# Mutating an antibody against a Synechococcus DUF3764 protein

The target was a DUF3764 domain-containing protein from an unclassified Synechococcus.

Target sequence: MSVLVMTVTTVITLKINVPFSEWVKSFDSDLGAQRHAEFGIKPLYRGVSKADRSKIVVIHQAPEGAADAFIQKYGEWISSHGVDLSTAEVGEWLEE

Starting antibody Fv, with heavy (HC) and light (LC) chains each numbered sequentially: VH: QVQLVQSGAEVKKPGSSVKVSCKTSGGPLRYLAVNWVRQAPGQGPEWMGRVLLNLGITNYAQKFQGRITITADKSTSTAYMELSSLTSEDTAIYYCARHPAGQYFWELHYWGQGTLVTVSS VL: QSVLTQPPSASGTPGQRVTISCSGSSSNIGRNRVNWYQHLPGTAPKLLMSSNNKRPSGVPARFSGSKSGTSASLAISGLRSEDEADYYCASWDDSLDAAVFGGGTKLTVL

The predicted pose of the binder on its target:
Amino acid sequence: MSVLVMTVTTVITLKINVPFSEWVKSFDSDLGAQRHAEFGIKPLYRGVSKADRSKIVVIHQAPEGAADAFIQKYGEWISSHGVDLSTAEVGEWLEE
Amino acid sequence: QVQLVQSGAEVKKPGSSVKVSCKTSGGPLRYLAVNWVRQAPGQGPEWMGRVLLNLGITNYAQKFQGRITITADKSTSTAYMELSSLTSEDTAIYYCARHPAGQYFWELHYWGQGTLVTVSS
Amino acid sequence: QSVLTQPPSASGTPGQRVTISCSGSSSNIGRNRVNWYQHLPGTAPKLLMSSNNKRPSGVPARFSGSKSGTSASLAISGLRSEDEADYYCASWDDSLDAAVFGGGTKLTVL
Repeated sequence: MSVLVMTVTTVITLKINVPFSEWVKSFDSDLGAQRHAEFGIKPLYRGVSKADRSKIVVIHQAPEGAADAFIQKYGEWISSHGVDLSTAEVGEWLEE
Repeated sequence: QVQLVQSGAEVKKPGSSVKVSCKTSGGPLRYLAVNWVRQAPGQGPEWMGRVLLNLGITNYAQKFQGRITITADKSTSTAYMELSSLTSEDTAIYYCARHPAGQYFWELHYWGQGTLVTVSS
Repeated sequence: QSVLTQPPSASGTPGQRVTISCSGSSSNIGRNRVNWYQHLPGTAPKLLMSSNNKRPSGVPARFSGSKSGTSASLAISGLRSEDEADYYCASWDDSLDAAVFGGGTKLTVL
């Protein structure tokens, strides 16, 4: 059986230490789009918790493992825009 | 509190390989990066690469690509750095180093004691 | 050959203010935060300054950092003999996908 790279829905929650509107500028930027595309990541959703304005959620359609690889490569850039990566919770979901 | 304990000094011949270990505290943090930095006599530090201890995902500096292999054993909270095709220019002190929670992966607050690798002909 | 450029040495007398420069490029200091490390022979490097100008716990207030454009600076006011050490700047480099260091500045306290 050859190794298959499955497409998954990835749900990531994180804390930020800047306003959501400031973080969104980086997430929506051309550079952000280029870096997501490098890993085959298609952003589906970005939002902020109603109960806690410092908590965000990002939902991707991406190859299995791509979110972790992206964070490994671009963790410094992600952190520079207010993300606390120690708060990251990552789940991969299958559409069946 | 956080400690990084490295394997002992090594004397190697040109053309051989060296593998240095670095034991540290692990824990539930998904993204815990262990970085490898060396410093040769009379030179500044040189970042070699890193591994996410609990995921095994690596990032290597271009200079070492093809000669370096960094691995992790999360069950023992140990990272390993192996450098092959050694020359006398690889004589250096090799450090592992890591960040605290909530900081950049390469914001190196915690350092191992260093491992002297001497490559002599 | 270090990616970041520092003067190889600096000196001052006790009580003086000294600065150590660090010159980089748009791919490193221009886009990324700068760290400074203090290195005493026989020990591991110590993180002295993070995120351009933030002092880790235990670092005296007389140490300060700044960044402008593609350059950074470490300043030490009220110079003391125990400040005699090697100092290295460091930054992430987006083109190399790597951390890069300066060649170091040996600070002598006269």

All structures and outcomes here were computed, and none was confirmed by experiment.

## The heavy-chain loops and the light-chain edge

The first design was HC T58P + HC F105L. HC Thr58 had only grazed target Gln72, while HC Phe105 had rested against target Ile71, Gly75 and Leu85. For predicted binding, the pair was highly beneficial, and it became the current lead. HC Pro58 still grazed Gln72. HC Leu105 kept Leu85 and made a backbone hydrogen bond to target Glu76, while LC Asp97 lost its salt bridge to target Lys73. The smaller leucine may have let its loop settle closer, but neither mutation could be credited alone.

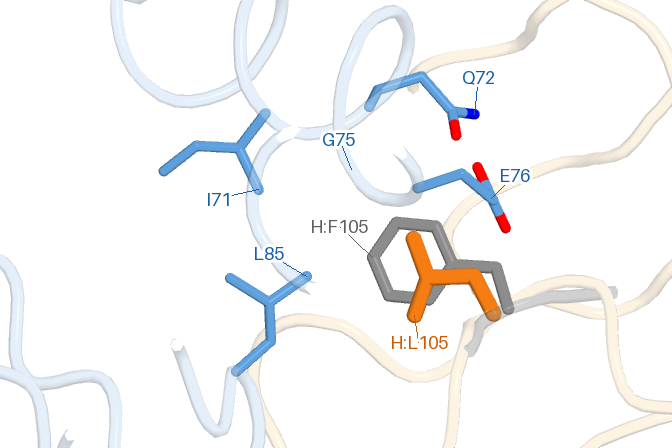
HC F105L near target Ile71, Glu76 and Leu85, with the old side chain gray, the new one orange and target residues blue. Only one of the repeated predictions is pictured each time, with dashes for its possible hydrogen bonds; the text goes by what most predictions agree on, which may be fewer bonds.

Next, LC N32Y replaced an asparagine that had no lasting contact with the target. It boosted predicted binding and joined the current lead. The tyrosine lay against target Glu76, Trp77 and Ser80, probably covering surface that asparagine could not reach.

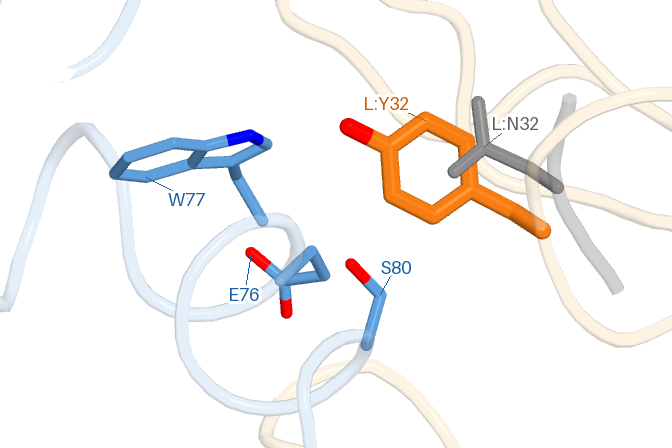
LC N32Y beside target Glu76, Trp77 and Ser80.

## Around target Gln72 and Glu76

HC L52E changed a leucine that sat against target Gln72. In the model, it was a major setback for binding. Glutamate still touched Gln72, but HC Arg50 lost a hydrogen bond to that residue and HC Asn59 lost its packing there. A charge in this sheltered spot probably disturbed its neighbors.

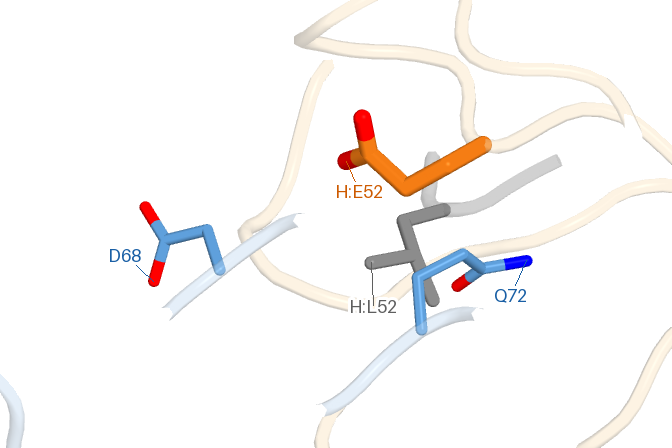
HC L52E with target Asp68 and Gln72.

HC L52Q + HC Y104L altered the same leucine, along with a tyrosine that touched target Ser79 and hydrogen-bonded to its backbone. The predicted result was a loss of binding. HC Gln52 gained a hydrogen bond to target Gln72 as HC Arg50 lost one, and HC Leu104 merely brushed target Glu76. Either mutation could have been responsible.

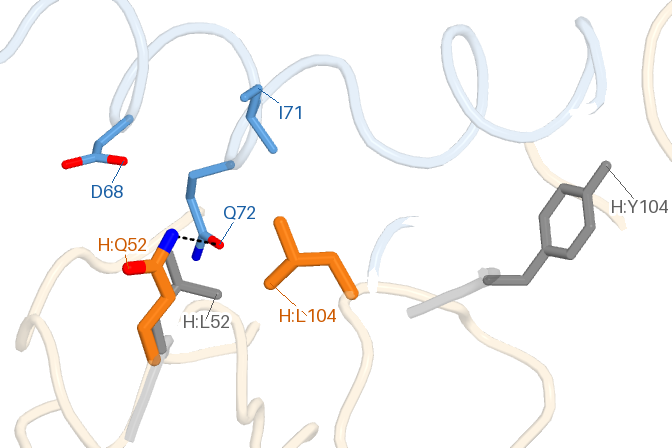
HC L52Q + HC Y104L with target Asp68, Ile71 and Gln72, the old binder overlaid on the new pose.

HC W106K + LC Y32W replaced two aromatics that met target Glu76, the tyrosine also touching target Trp77 and Ser80. This design was predicted to bind much less tightly. The antibody shifted, with HC Lys106 hydrogen-bonding to the backbone of target Gln72 and Lys73, and LC Trp32 lying on target Lys73 and Tyr74. HC Arg50 lost its salt bridge to Glu76, a plausible part of the cost.

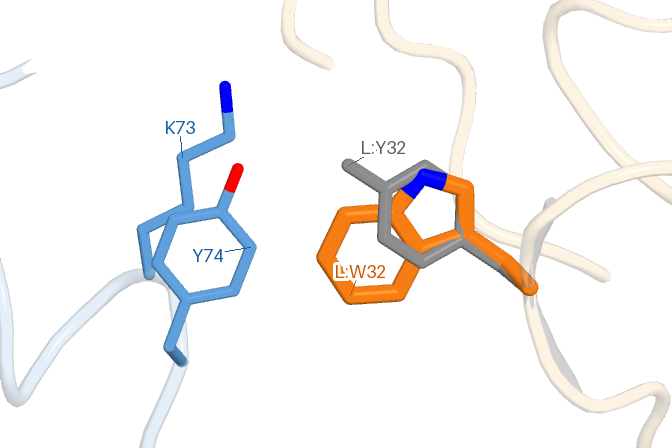
LC Y32W with target Lys73 and Tyr74, the old binder overlaid on the new pose.

HC L52Y + LC D94Q changed the leucine on target Gln72 and an aspartate salt-bridged to target Arg35. Relative to the current lead, the pair was predicted to be very detrimental. HC Tyr52 packed against target Ile71 and Gln72 and hydrogen-bonded to their backbone, but LC Gln94 gave up the salt bridge. That loss, or the tyrosine's bulk, may have outweighed the new contacts.

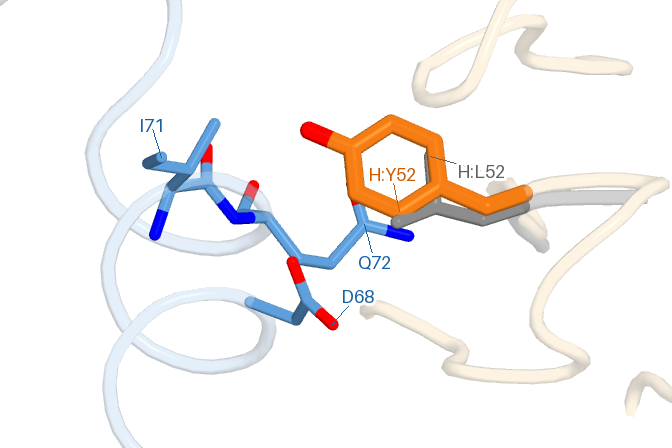
HC L52Y with target Asp68, Ile71 and Gln72.

## The target's charged residues: Asp68, Arg35 and Glu76

HC Y31L replaced a tyrosine that hydrogen-bonded to target Asp68 and nestled against it, Ile71 and Ala88. For modelled binding, this was very harmful. Leucine touched target Ile71 and Leu85, but hydrophobic contact alone apparently could not replace the link to Asp68.

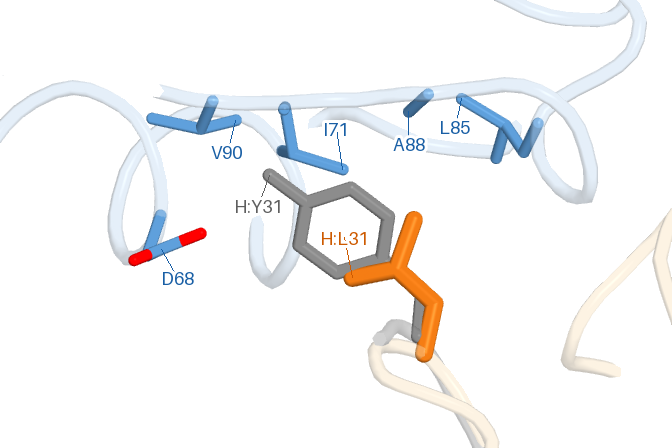
HC Y31L among target Asp68, Ile71, Leu85 and Ala88.

Next door, HC R30V changed an arginine that formed a salt bridge with target Asp68 and leaned on target Val90. It sharply reduced predicted binding. Valine held no stable contact, suggesting that this position needed length, positive charge or both.

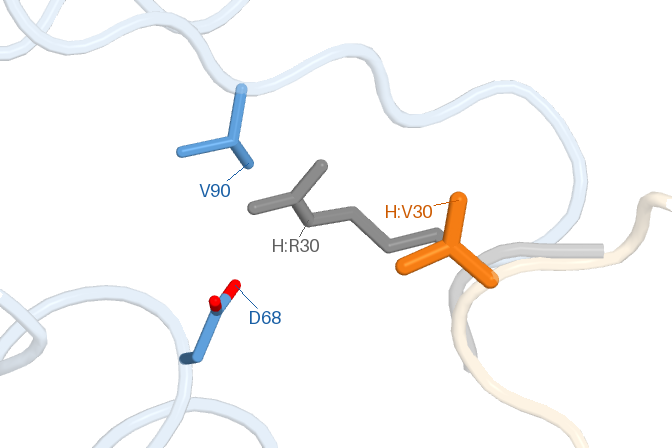
HC R30V with target Asp68 and Val90.

LC D94E lengthened the acid paired with target Arg35. Introduced into the current lead, it was neutral for predicted binding and was not kept. Glutamate preserved the salt bridge, so charge seemed to matter more than exact length.

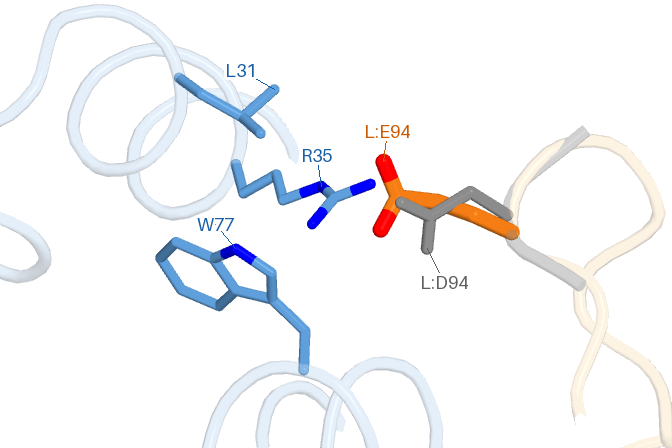
LC D94E with target Leu31, Arg35 and Trp77.

HC W106T put a small polar residue where tryptophan had pressed on target Glu76. The computed result was an improvement in binding, and this design became the current lead. Threonine hydrogen-bonded to Glu76 through both backbone and side chain, and HC Tyr104 gained contact with the same glutamate. A short hydroxyl-bearing side chain probably suited the carboxylate better than a large ring.

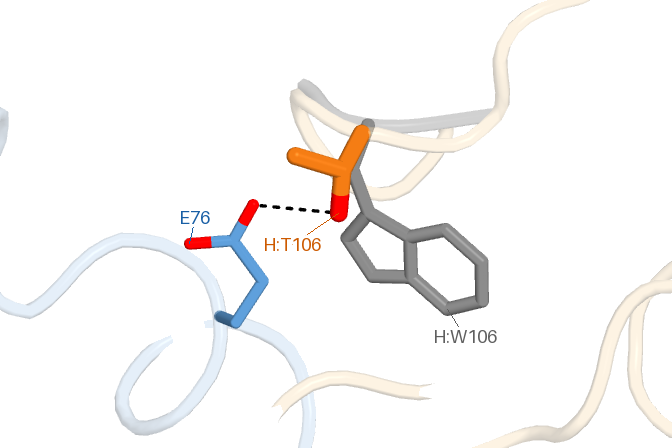
HC W106T beside target Glu76.

## The first loop of each chain

HC Y31V returned to the tyrosine on target Asp68, Ile71 and Ala88. After this mutation, the antibody was expected to bind less tightly. Valine retained only Ile71, again pointing to the value of reach and a hydrogen bond. The contacts did not explain why it cost less than leucine had.

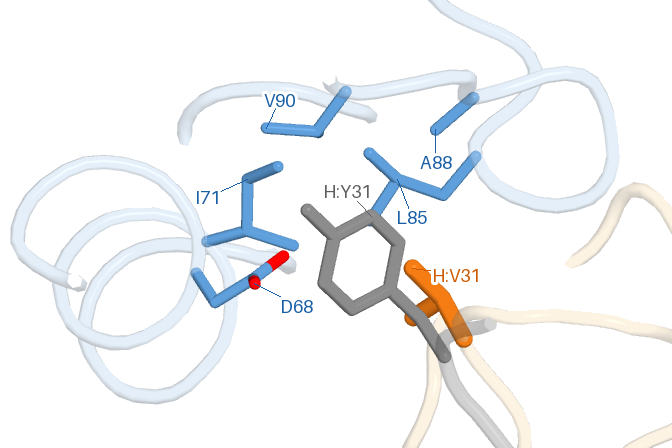
HC Y31V among target Asp68, Ile71 and Ala88.

LC R31I replaced an arginine lying near the similarly charged target Arg35. Relative to the current lead, it was predicted to be neutral, and it was not carried forward. Isoleucine only skimmed target Ser80. Any repulsion it relieved had probably been mild.

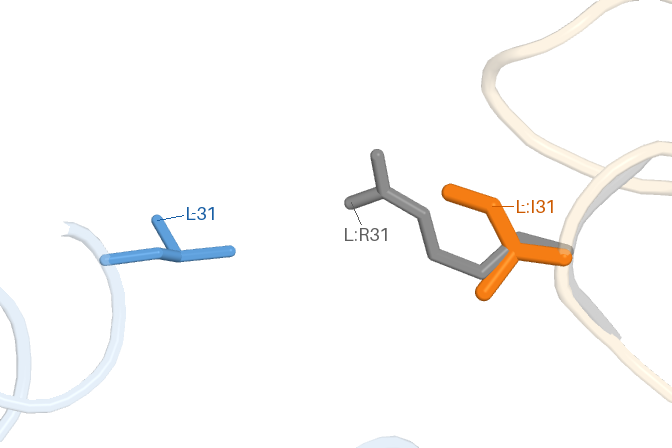
LC R31I near target Leu31.

HC Y31W + HC P58T enlarged the aromatic on target Asp68, Ile71 and Ala88, and restored threonine where proline had grazed target Gln72. For predicted binding, the combination was strongly harmful. HC Trp31 kept a hydrogen bond to Asp68 but traded packing there for target Leu85 and Val90, while HC Thr58 remained marginal. The contacts offered no clear explanation, and either the larger ring or the loss of proline's rigidity could have mattered.

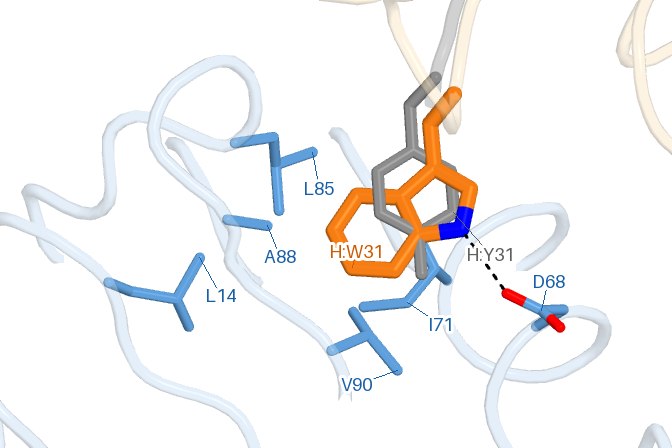
HC Y31W among target Asp68, Ile71, Leu85, Ala88 and Val90.

## Along the target from Asp68 to Glu76

HC Y31N + HC I57T changed that tyrosine again, plus an isoleucine that touched target Asp68, Ala69 and Gln72 and made a backbone hydrogen bond to Gln72. Together they greatly reduced predicted binding. HC Asn31 hydrogen-bonded to the backbone of target Leu85 and Ala88, HC Thr57 kept only its Gln72 contacts, and HC Arg30 lost its salt bridge. Three residues had let go of Asp68, a likely reason for the drop.

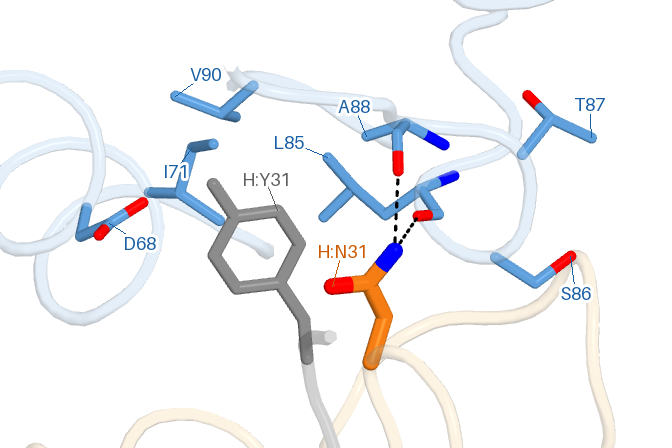
HC Y31N among target Asp68, Ile71, Leu85 and Ala88.

LC W92L replaced a tryptophan resting on target Glu76. In the model, it was a severe setback for binding. Leucine hardly reached Glu76, and both HC Tyr104 and LC Tyr32 lost their packing against target Ser80. The broad ring may have supported its neighbors as well as touching the target.

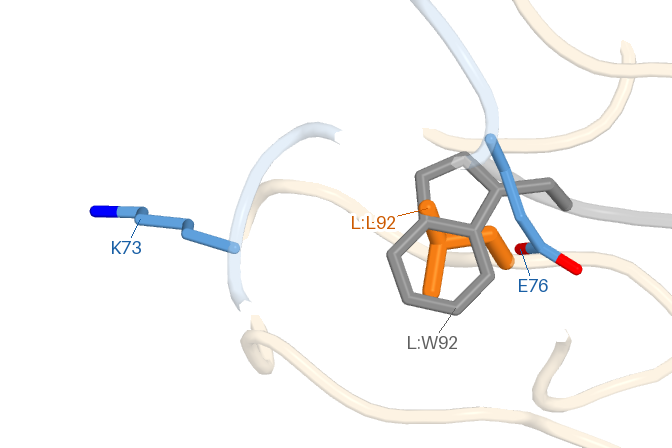
LC W92L with target Lys73 and Glu76.

HC I57L moved the branch point of the side chain on target Asp68, Ala69 and Gln72. The predicted result was essentially no change in binding, so the current lead stood. Leucine kept the Asp68 packing and the backbone hydrogen bond to Gln72, which were apparently enough.

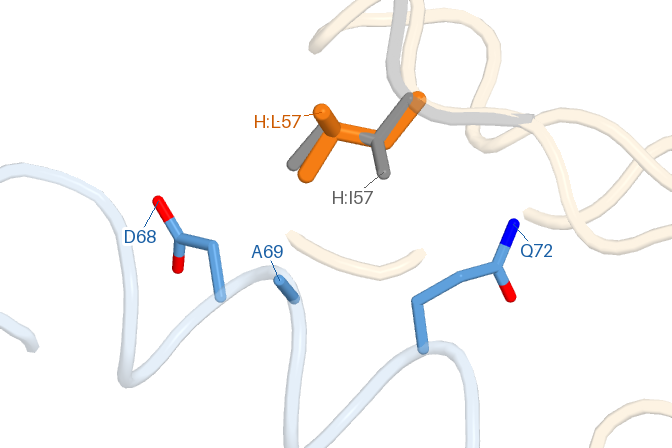
HC I57L with target Asp68, Ala69 and Gln72.

## The whole interface

The best design carried HC T58P + HC F105L + HC W106T + LC N32Y. It was predicted to bind far better than the starting antibody, with a confidently modelled interface.

Final sequence: VH: QVQLVQSGAEVKKPGSSVKVSCKTSGGPLRYLAVNWVRQAPGQGPEWMGRVLLNLGIPNYAQKFQGRITITADKSTSTAYMELSSLTSEDTAIYYCARHPAGQYLTELHYWGQGTLVTVSS VL: QSVLTQPPSASGTPGQRVTISCSGSSSNIGRYRVNWYQHLPGTAPKLLMSSNNKRPSGVPARFSGSKSGTSASLAISGLRSEDEADYYCASWDDSLDAAVFGGGTKLTVL

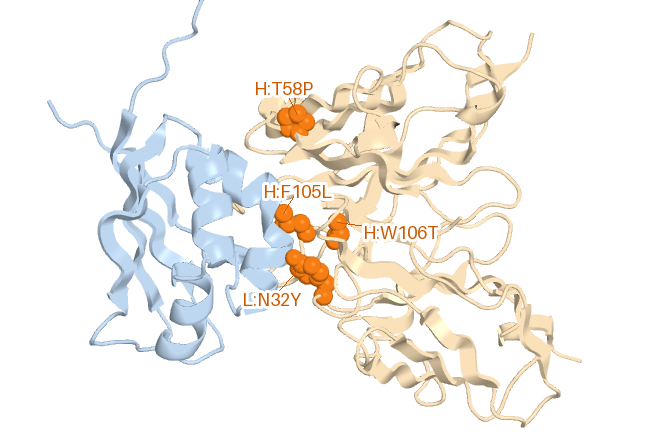
The final complex, with the target pale blue, the antibody pale orange and side chains that differ from the start as orange spheres.

The predictions favored a binder that held target Asp68, Gln72 and Glu76 together. Around Asp68, they preferred the long, positive HC Arg30, the hydrogen-bonding ring of HC Tyr31, and isoleucine or leucine at HC position 57. At Gln72, they favored the nonpolar HC Leu52 beside HC Arg50, which also bridged to Glu76. That glutamate was best served by the small hydrogen-bond donor HC Thr106, with the aromatics LC Tyr32, LC Trp92 and HC Tyr104 around it. Either acid at LC position 94 suited target Arg35, while HC Pro58 and HC Leu105 were supported only as a pair.

The clearest things to avoid were an acid at HC position 52 and smaller aliphatic replacements for HC Arg30, HC Tyr31 or LC Trp92. Several designs made new hydrogen bonds while giving up existing ones or salt bridges, and were predicted to bind worse. The predictions favored additions that left the hold on Asp68, Gln72 and Glu76 intact.